# Mutating a minibinder against a nuclear transport factor 2 family protein

The target was a nuclear transport factor 2 family protein from a Chloroflexota bacterium, possibly a single domain of it. Every structure and every effect on binding described here was computed, and none was measured.

Target sequence: MDEPAVRSQAQAFCDALAAGDVDRAIEDFSPELRRNIGEVLALLPLPANEVAIDSIDHGGTGYNVILRLAGEVDEVMIQTRWKDRDGRPTIVEASHLSKTERAIPDAEADDEAAADGSA

Starting design: SNNLIKGSIEIIKENEKGKKVKLVLRFTYDLKEKRIYSGAWGADEEYDDEELYFRNRDIFMRLFKEKLKKKPNISEEEIYKLADEIAEELEKQ

Backbone model:
Amino acid sequence: MDEPAVRSQAQAFCDALAAGDVDRAIEDFSPELRRNIGEVLALLPLPANEVAIDSIDHGGTGYNVILRLAGEVDEVMIQTRWKDRDGRPTIVEASHLSKTERAIPDAEADDEAAADGSA
Amino acid sequence: SNNLIKGSIEIIKENEKGKKVKLVLRFTYDLKEKRIYSGAWGADEEYDDEELYFRNRDIFMRLFKEKLKKKPNISEEEIYKLADEIAEELEKQ
Repeated sequence: MDEPAVRSQAQAFCDALAAGDVDRAIEDFSPELRRNIGEVLALLPLPANEVAIDSIDHGGTGYNVILRLAGEVDEVMIQTRWKDRDGRPTIVEASHLSKTERAIPDAEADDEAAADGSA
Repeated sequence: SNNLIKGSIEIIKENEKGKKVKLVLRFTYDLKEKRIYSGAWGADEEYDDEELYFRNRDIFMRLFKEKLKKKPNISEEEIYKLADEIAEELEKQ
């Protein structure tokens, strides 16, 4: 199992989540994660507007893949641990790295008319 | 801005081969949502005994959730105390 294989599988996982295809996403879980499926899914701000790979790092016998999920009100960074299980990159553990309320974008509006009115 | 309380406990457990294994069980509690999650770990970490780790992590999280149901307004200090209580229970089996 090498990094390109892990990246390809993690991308398919992200694509499944972004499409709302939870059944496909669960196929990448180990038996241990499936036993705790409710807790694993609770990590995710579903439905997610965007799901992307932030980074992939090799360590020991597996890979740590950091995912960024943008939900409607929260952005969540999740650490997933991938190991080779019967020739397939498989998620064996998942946890929060961070959970942030989305920034309010209204600050970009210009009110230049108010400044002209002052003169 | 987020109320994520992060911590860990360490326990020593004996595996089926009689070897004593140190386990680090990490957690994250969201004070706003009142929900417990397992915590993050380092990129280089390996499990000395993977089966023993996952089994005890599952028990740890289950006990944490059960005890939290009885403490709906738990504080940050109380979260750490609760984690320590569960660690003692896991070691004294």

The 93-residue binder lay against the target's strands, with backbone hydrogen bonds from its loop residues Gly39, Ala40, Trp41 and Ala43 to target Ser95, Gln79 and Arg81. Binder Tyr37 rested on target Ala42, Leu43 and His96. Binder Trp41, Tyr47, Tyr53, Phe54 and Arg57 surrounded target Glu93, and salt bridges lined the edges of the interface.

## L4F/E33R/F54L

In the model, L4F/E33R/F54L appeared to leave the binder far worse at binding the target. The variant could not be placed reliably, so only its former contacts offered clues. Binder Leu4 had touched target Ser98, and binder Phe54 had covered target Glu32, Val92 and Glu93. Binder Glu33 had paired with target Lys99, which arginine might repel despite suiting the nearby target Asp74. No mutation could be singled out.

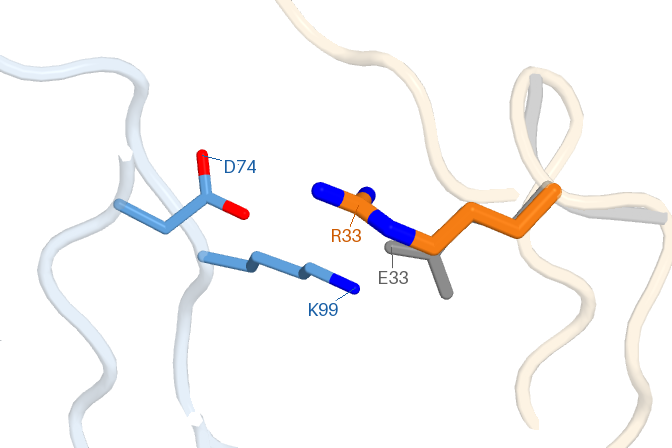
E33R near target Asp74 and Lys99, overlaid on the earlier pose, with the old side chain gray, the new one orange and target residues blue. Only one of the repeated predictions is pictured each time, with dashes for its possible hydrogen bonds; the text counts only contacts that most of the models share.

## Y37H/E46P/K65W

With Y37H/E46P/K65W, the target was predicted to be held far more weakly, and no dependable pose emerged. Histidine offered less hydrophobic surface than binder Tyr37. Proline could not reproduce binder Glu46's side-chain bonds to target Thr61, Arg81 and Lys83, and tryptophan lacked the charge that paired binder Lys65 with target Glu39. Any of these losses might have mattered.

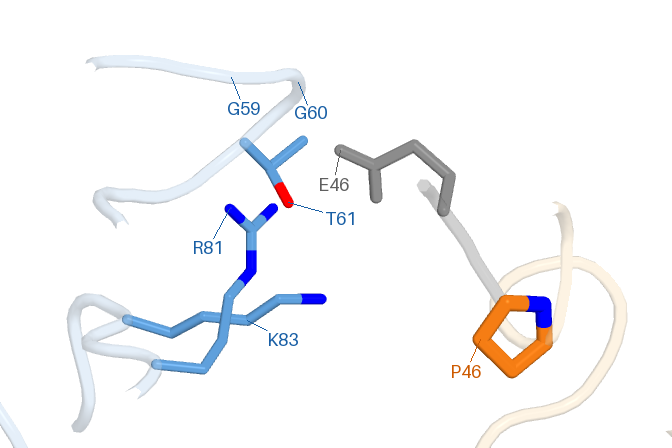
E46P near target Thr61, Arg81 and Lys83, overlaid on the earlier pose.

## R35Q/W41F/F54L

The modeled complex suggested that R35Q/W41F/F54L greatly loosened binding, leaving the binder's position uncertain. Binder Arg35 had leaned on target Ala42, while binder Trp41 and Phe54 had both pressed against target Glu93. Shrinking both aromatics may have left that patch poorly filled.

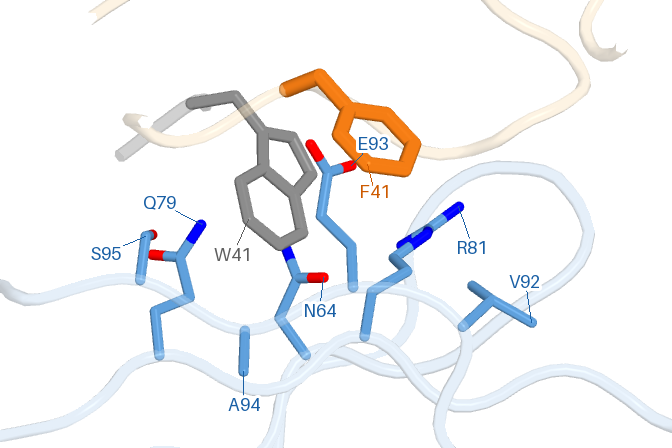
W41F near target Gln79, Arg81 and Glu93, overlaid on the earlier pose.

## W41S

Following W41S, the complex showed severely impaired predicted binding and no trustworthy arrangement. Serine could in principle keep the backbone hydrogen bond to target Gln79, but could not replace the indole ring against target Glu93. This single mutation suggested that the large side chain itself mattered.

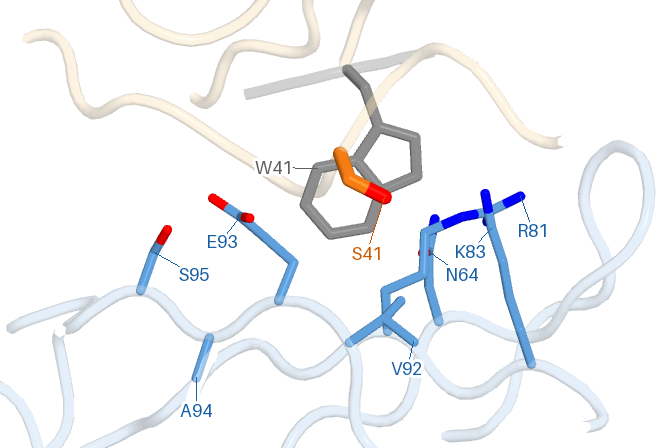
W41S near target Asn64, Arg81 and Glu93.

## K71N

K71N appeared to make the modeled binder better at binding the target, and the variant became the working design. Neither lysine nor asparagine at this binder loop position touched the target consistently. Elsewhere, binder Glu33 no longer sat close to the like-charged target Asp74, but binder Asp30 lost its salt bridge to target Lys99 and binder Phe54 came off target Glu93. These shifts did not clearly explain the gain.

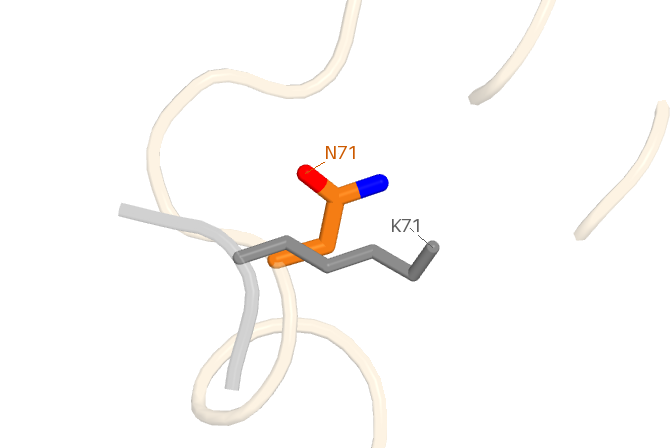
K71N, with no target residue close enough to be drawn.

## Y37F

Adding Y37F was predicted to give a far weaker hold on the target, with no reliable placement. In the working design, binder Tyr37 lay against target Leu43 and His96. Phenylalanine kept the ring and dropped only the hydroxyl, which had shown no hydrogen bond to the target, so the contacts left this result unexplained.

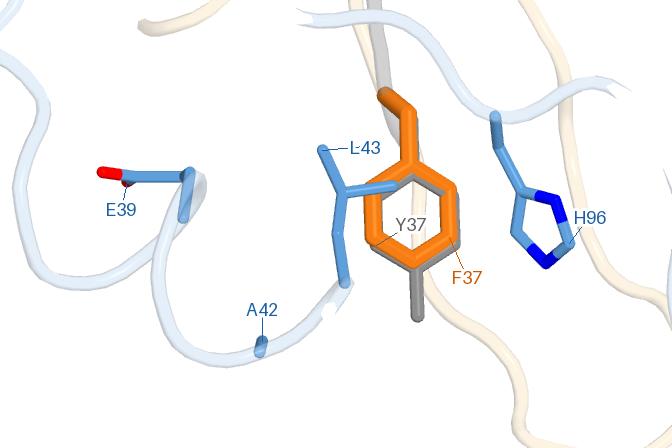
Y37F near target Ala42, Leu43 and His96, overlaid on the earlier pose.

## R57E

Modeling suggested that R57E loosened binding sharply relative to the working design. Binder Arg57 had formed a salt bridge with target Glu93, whereas the variant had no well-defined pose. Placing a negative charge beside that glutamate probably introduced repulsion.

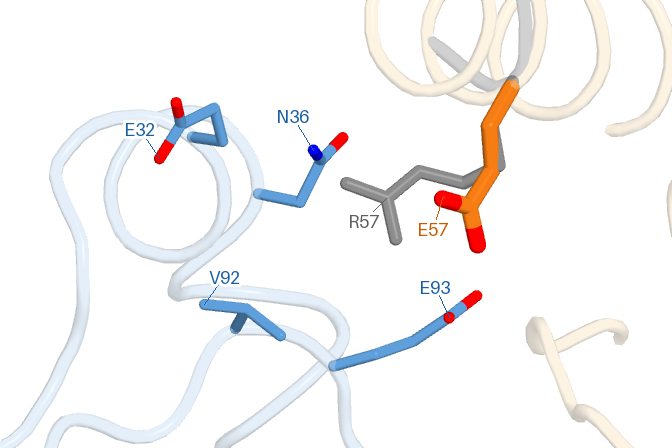
R57E near target Glu32 and Glu93, overlaid on the earlier pose.

## D58E

After D58E, computed binding was badly impaired and the arrangement became uncertain. Binder Asp58 had made a salt bridge with target Arg35 and a hydrogen bond with target Asn36. Glutamate kept the charge but added a methylene, so the pairing may have depended on aspartate's shorter reach.

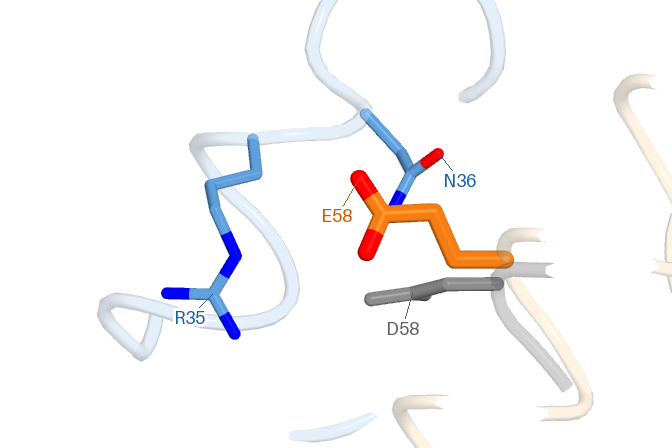
D58E near target Arg35 and Asn36.

## S38N/A43S/R57K

In the model, S38N/A43S/R57K left the binder far better at binding the target, and these mutations joined K71N in the working design. Binder Ser38 had only grazed the target. Asn38, with its longer amide side chain, hydrogen-bonded to target Glu93 and the backbone of target Ala94, and rested on target Ser95. Binder Ala43 had made only glancing contact in the preceding design, whereas Ser43 bonded through its backbone to target Asn64. Binder Lys57 gave up the arginine's salt bridge and had no persistent contact. That bridge thus seemed dispensable here, consistent with repulsion having hurt R57E.

Binder Trp41 also settled against target Gln79 and Thr80, lost a hydrogen bond to target Glu93, and traded its backbone bond to target Asn64 for a side-chain one. Binder Leu4 moved off target His96. The richer central contacts plausibly helped, but no mutation could be credited individually.

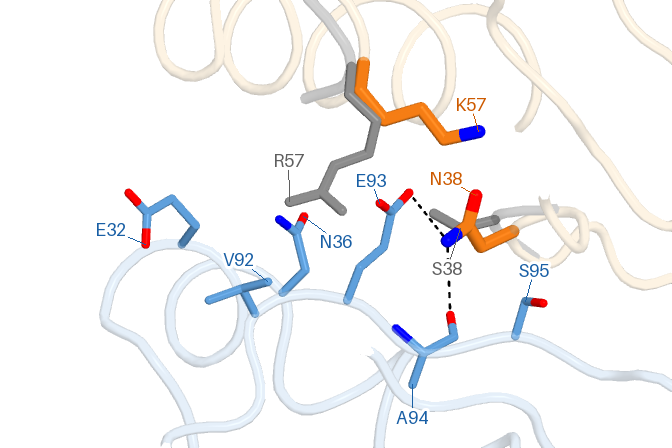
S38N and R57K near target Glu32, Glu93, Ala94 and Ser95.

## N3H/K6E/Y53L

With N3H/K6E/Y53L, the predicted grip on the target was much weaker, and the binder could not be located with confidence. Binder Asn3 had no lasting contact, but binder Lys6 had donated a hydrogen bond to the backbone of target Leu97, which a glutamate side chain could not. Leucine lacked the ring and hydroxyl with which binder Tyr53 engaged target Glu93. Either loss could have contributed.

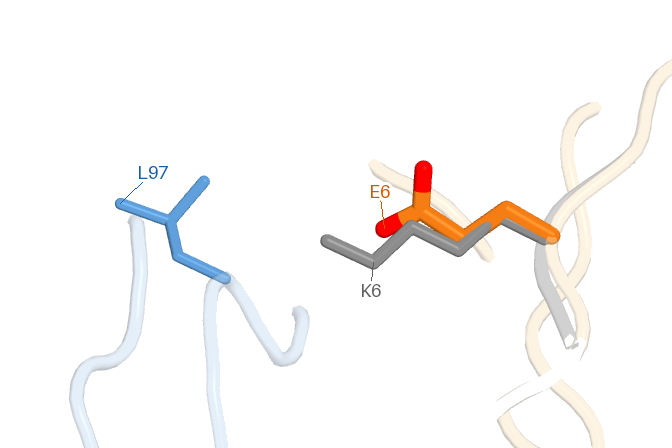
K6E near target Leu97, overlaid on the earlier pose.

## S43H

The model indicated that S43H greatly loosened binding, yielding no credible pose. Binder Ser43 had reached target Asn64 through its backbone. Since alanine and serine had both been accommodated, histidine's ring may have been too bulky for this part of the loop.

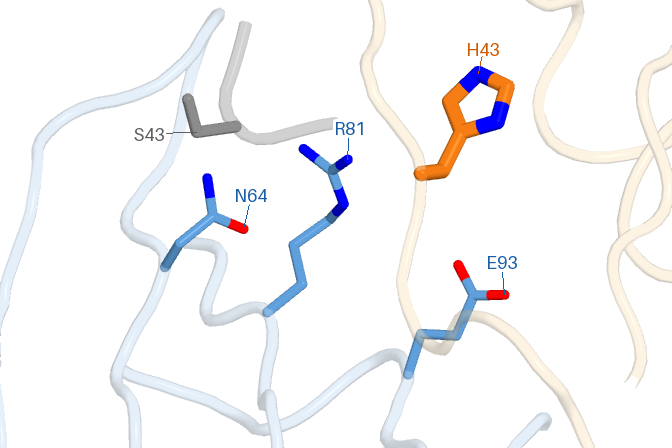
S43H near target Asn64, Arg81 and Glu93, overlaid on the earlier pose.

## A40F/W41N/E50I

Following A40F/W41N/E50I, predicted binding fell steeply and the pose was unresolved. Phenylalanine may have crowded binder Ala40's backbone bond to target Ser95, while isoleucine could not keep binder Glu50's salt bridge to target Arg85. Asparagine was probably too small to replace binder Trp41 across target Gln79, Thr80, Arg81, Glu93 and Ala94, echoing W41S.

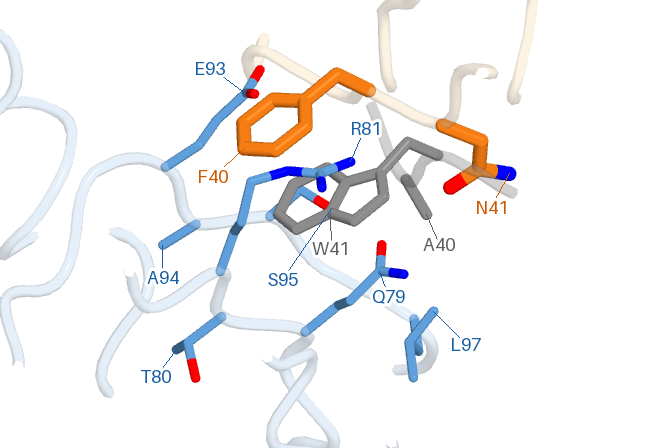
W41N and A40F near target Gln79, Arg81, Glu93 and Ser95, overlaid on the earlier pose.

## Y37F/E50F/F54R

Y37F/E50F/F54R appeared to leave the modeled binder much worse at binding, without a reliable position. The mutations removed the charge facing target Arg85 and replaced the ring over target Val92 with a charged side chain. Y37F had already been damaging alone, so little could be learned about its companions.

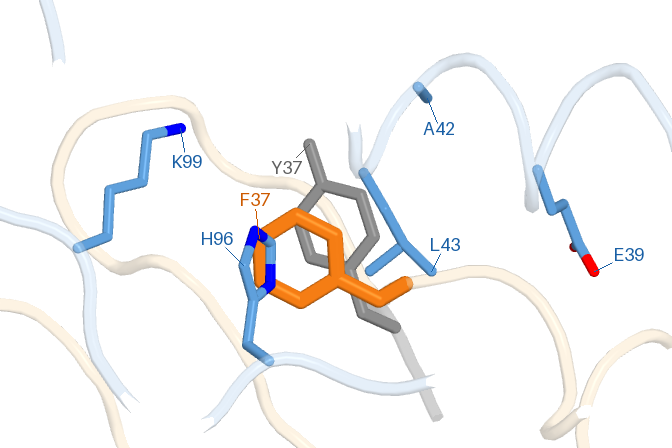
Y37F near target Ala42, Leu43 and His96, overlaid on the earlier pose.

## K32E/N38P/K65Y

Were K32E/N38P/K65Y adopted, the target was expected to be held far more weakly. No convincing pose remained. Binder Lys32 and Lys65 had paired with target Glu101 and Glu39, respectively, and both positive charges were lost. Proline lacked binder Asn38's amide side chain and might also have distorted the strand.

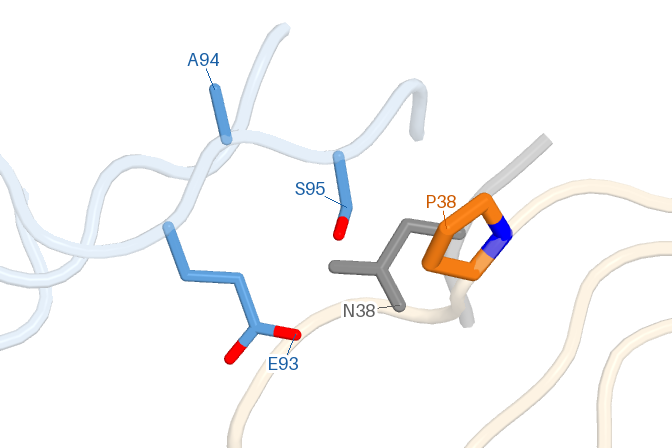
N38P near target Glu93, Ala94 and Ser95.

## N38P/W41F/F54E

The computed complex suggested that N38P/W41F/F54E loosened binding drastically, with the binder's placement in doubt. All the replaced residues had touched target Glu93. Besides losing the asparagine's hydrogen bonds and the indole's bond to target Asn64, the variant put an acid where binder Phe54 had met target Glu32 and Glu93. These effects could not be separated.

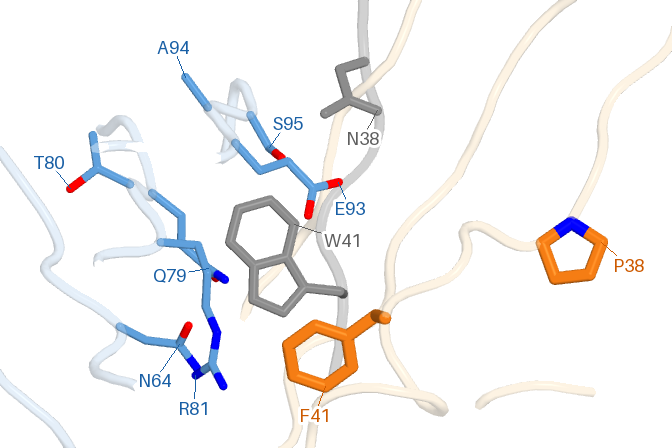
W41F and N38P near target Asn64, Gln79, Glu93 and Ser95.

## N3Y/L4Y/Y37L

After N3Y/L4Y/Y37L, modeled binding was heavily impaired and no secure pose was found. Tyrosines added bulk at binder position 3, which lacked a regular contact, and at position 4, beside target Ser98. Leucine removed binder Tyr37's ring from target Ala42, Leu43 and His96, a plausible but unisolated cause.

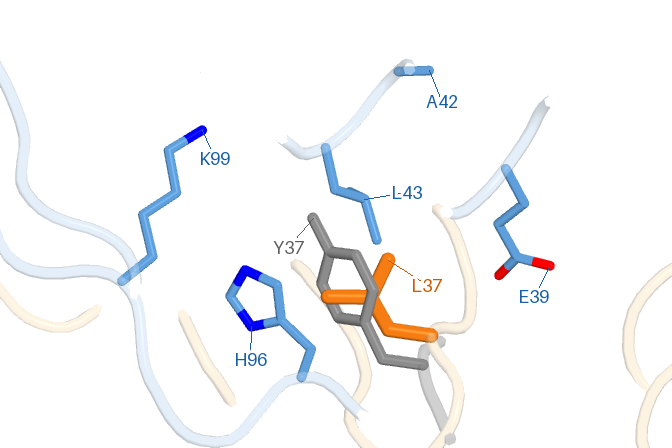
Y37L near target Ala42, Leu43 and His96.

## The final design

The best design carried S38N/A43S/R57K/K71N. It had a confidently modeled interface and was predicted to bind far better than the start.

Final sequence: SNNLIKGSIEIIKENEKGKKVKLVLRFTYDLKEKRIYNGAWGSDEEYDDEELYFRNKDIFMRLFKEKLKKNPNISEEEIYKLADEIAEELEKQ

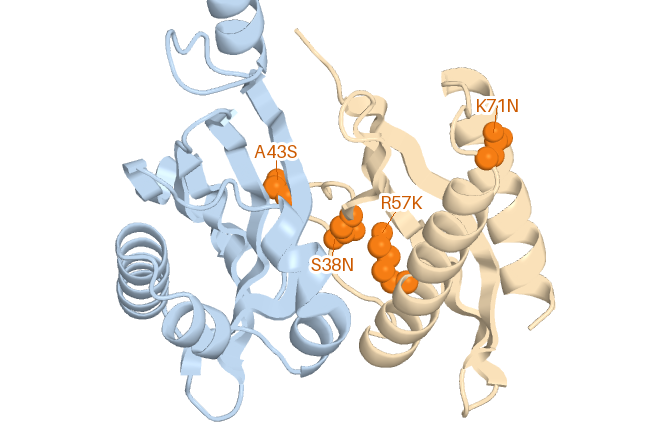
The final complex, with the target pale blue, the binder pale orange and side chains that differ from the start as orange spheres.

## What this target wants from a binder

The predictions favored a binder strand and loop fitted closely against target Asn64, Gln79 to Arg81, and Glu93 to Ser95. Single mutations supported keeping binder Trp41 for broad packing, Tyr37 against target Leu43 and His96, a small residue at 43, and the short acid Asp58 facing target Arg35 and Asn36. Binder Asn71 was also favored, for unclear reasons.

Other preferences rested on contacts and combined mutations. These included hydrogen bonding from binder Asn38 and aromatics at binder positions 47, 53 and 54 around target Glu93. Binder acids at 30, 33, 46 and 50 complemented target Lys99, Lys83 and Arg85, while binder lysines at 32 and 65 met target Glu101 and Glu39.

The predictions argued against shrinking binder Trp41, adding bulk at 43 or placing an acid at 57. Even the conservative Y37F and D58E were strongly disfavored, so chemical similarity alone was a poor guide at this interface.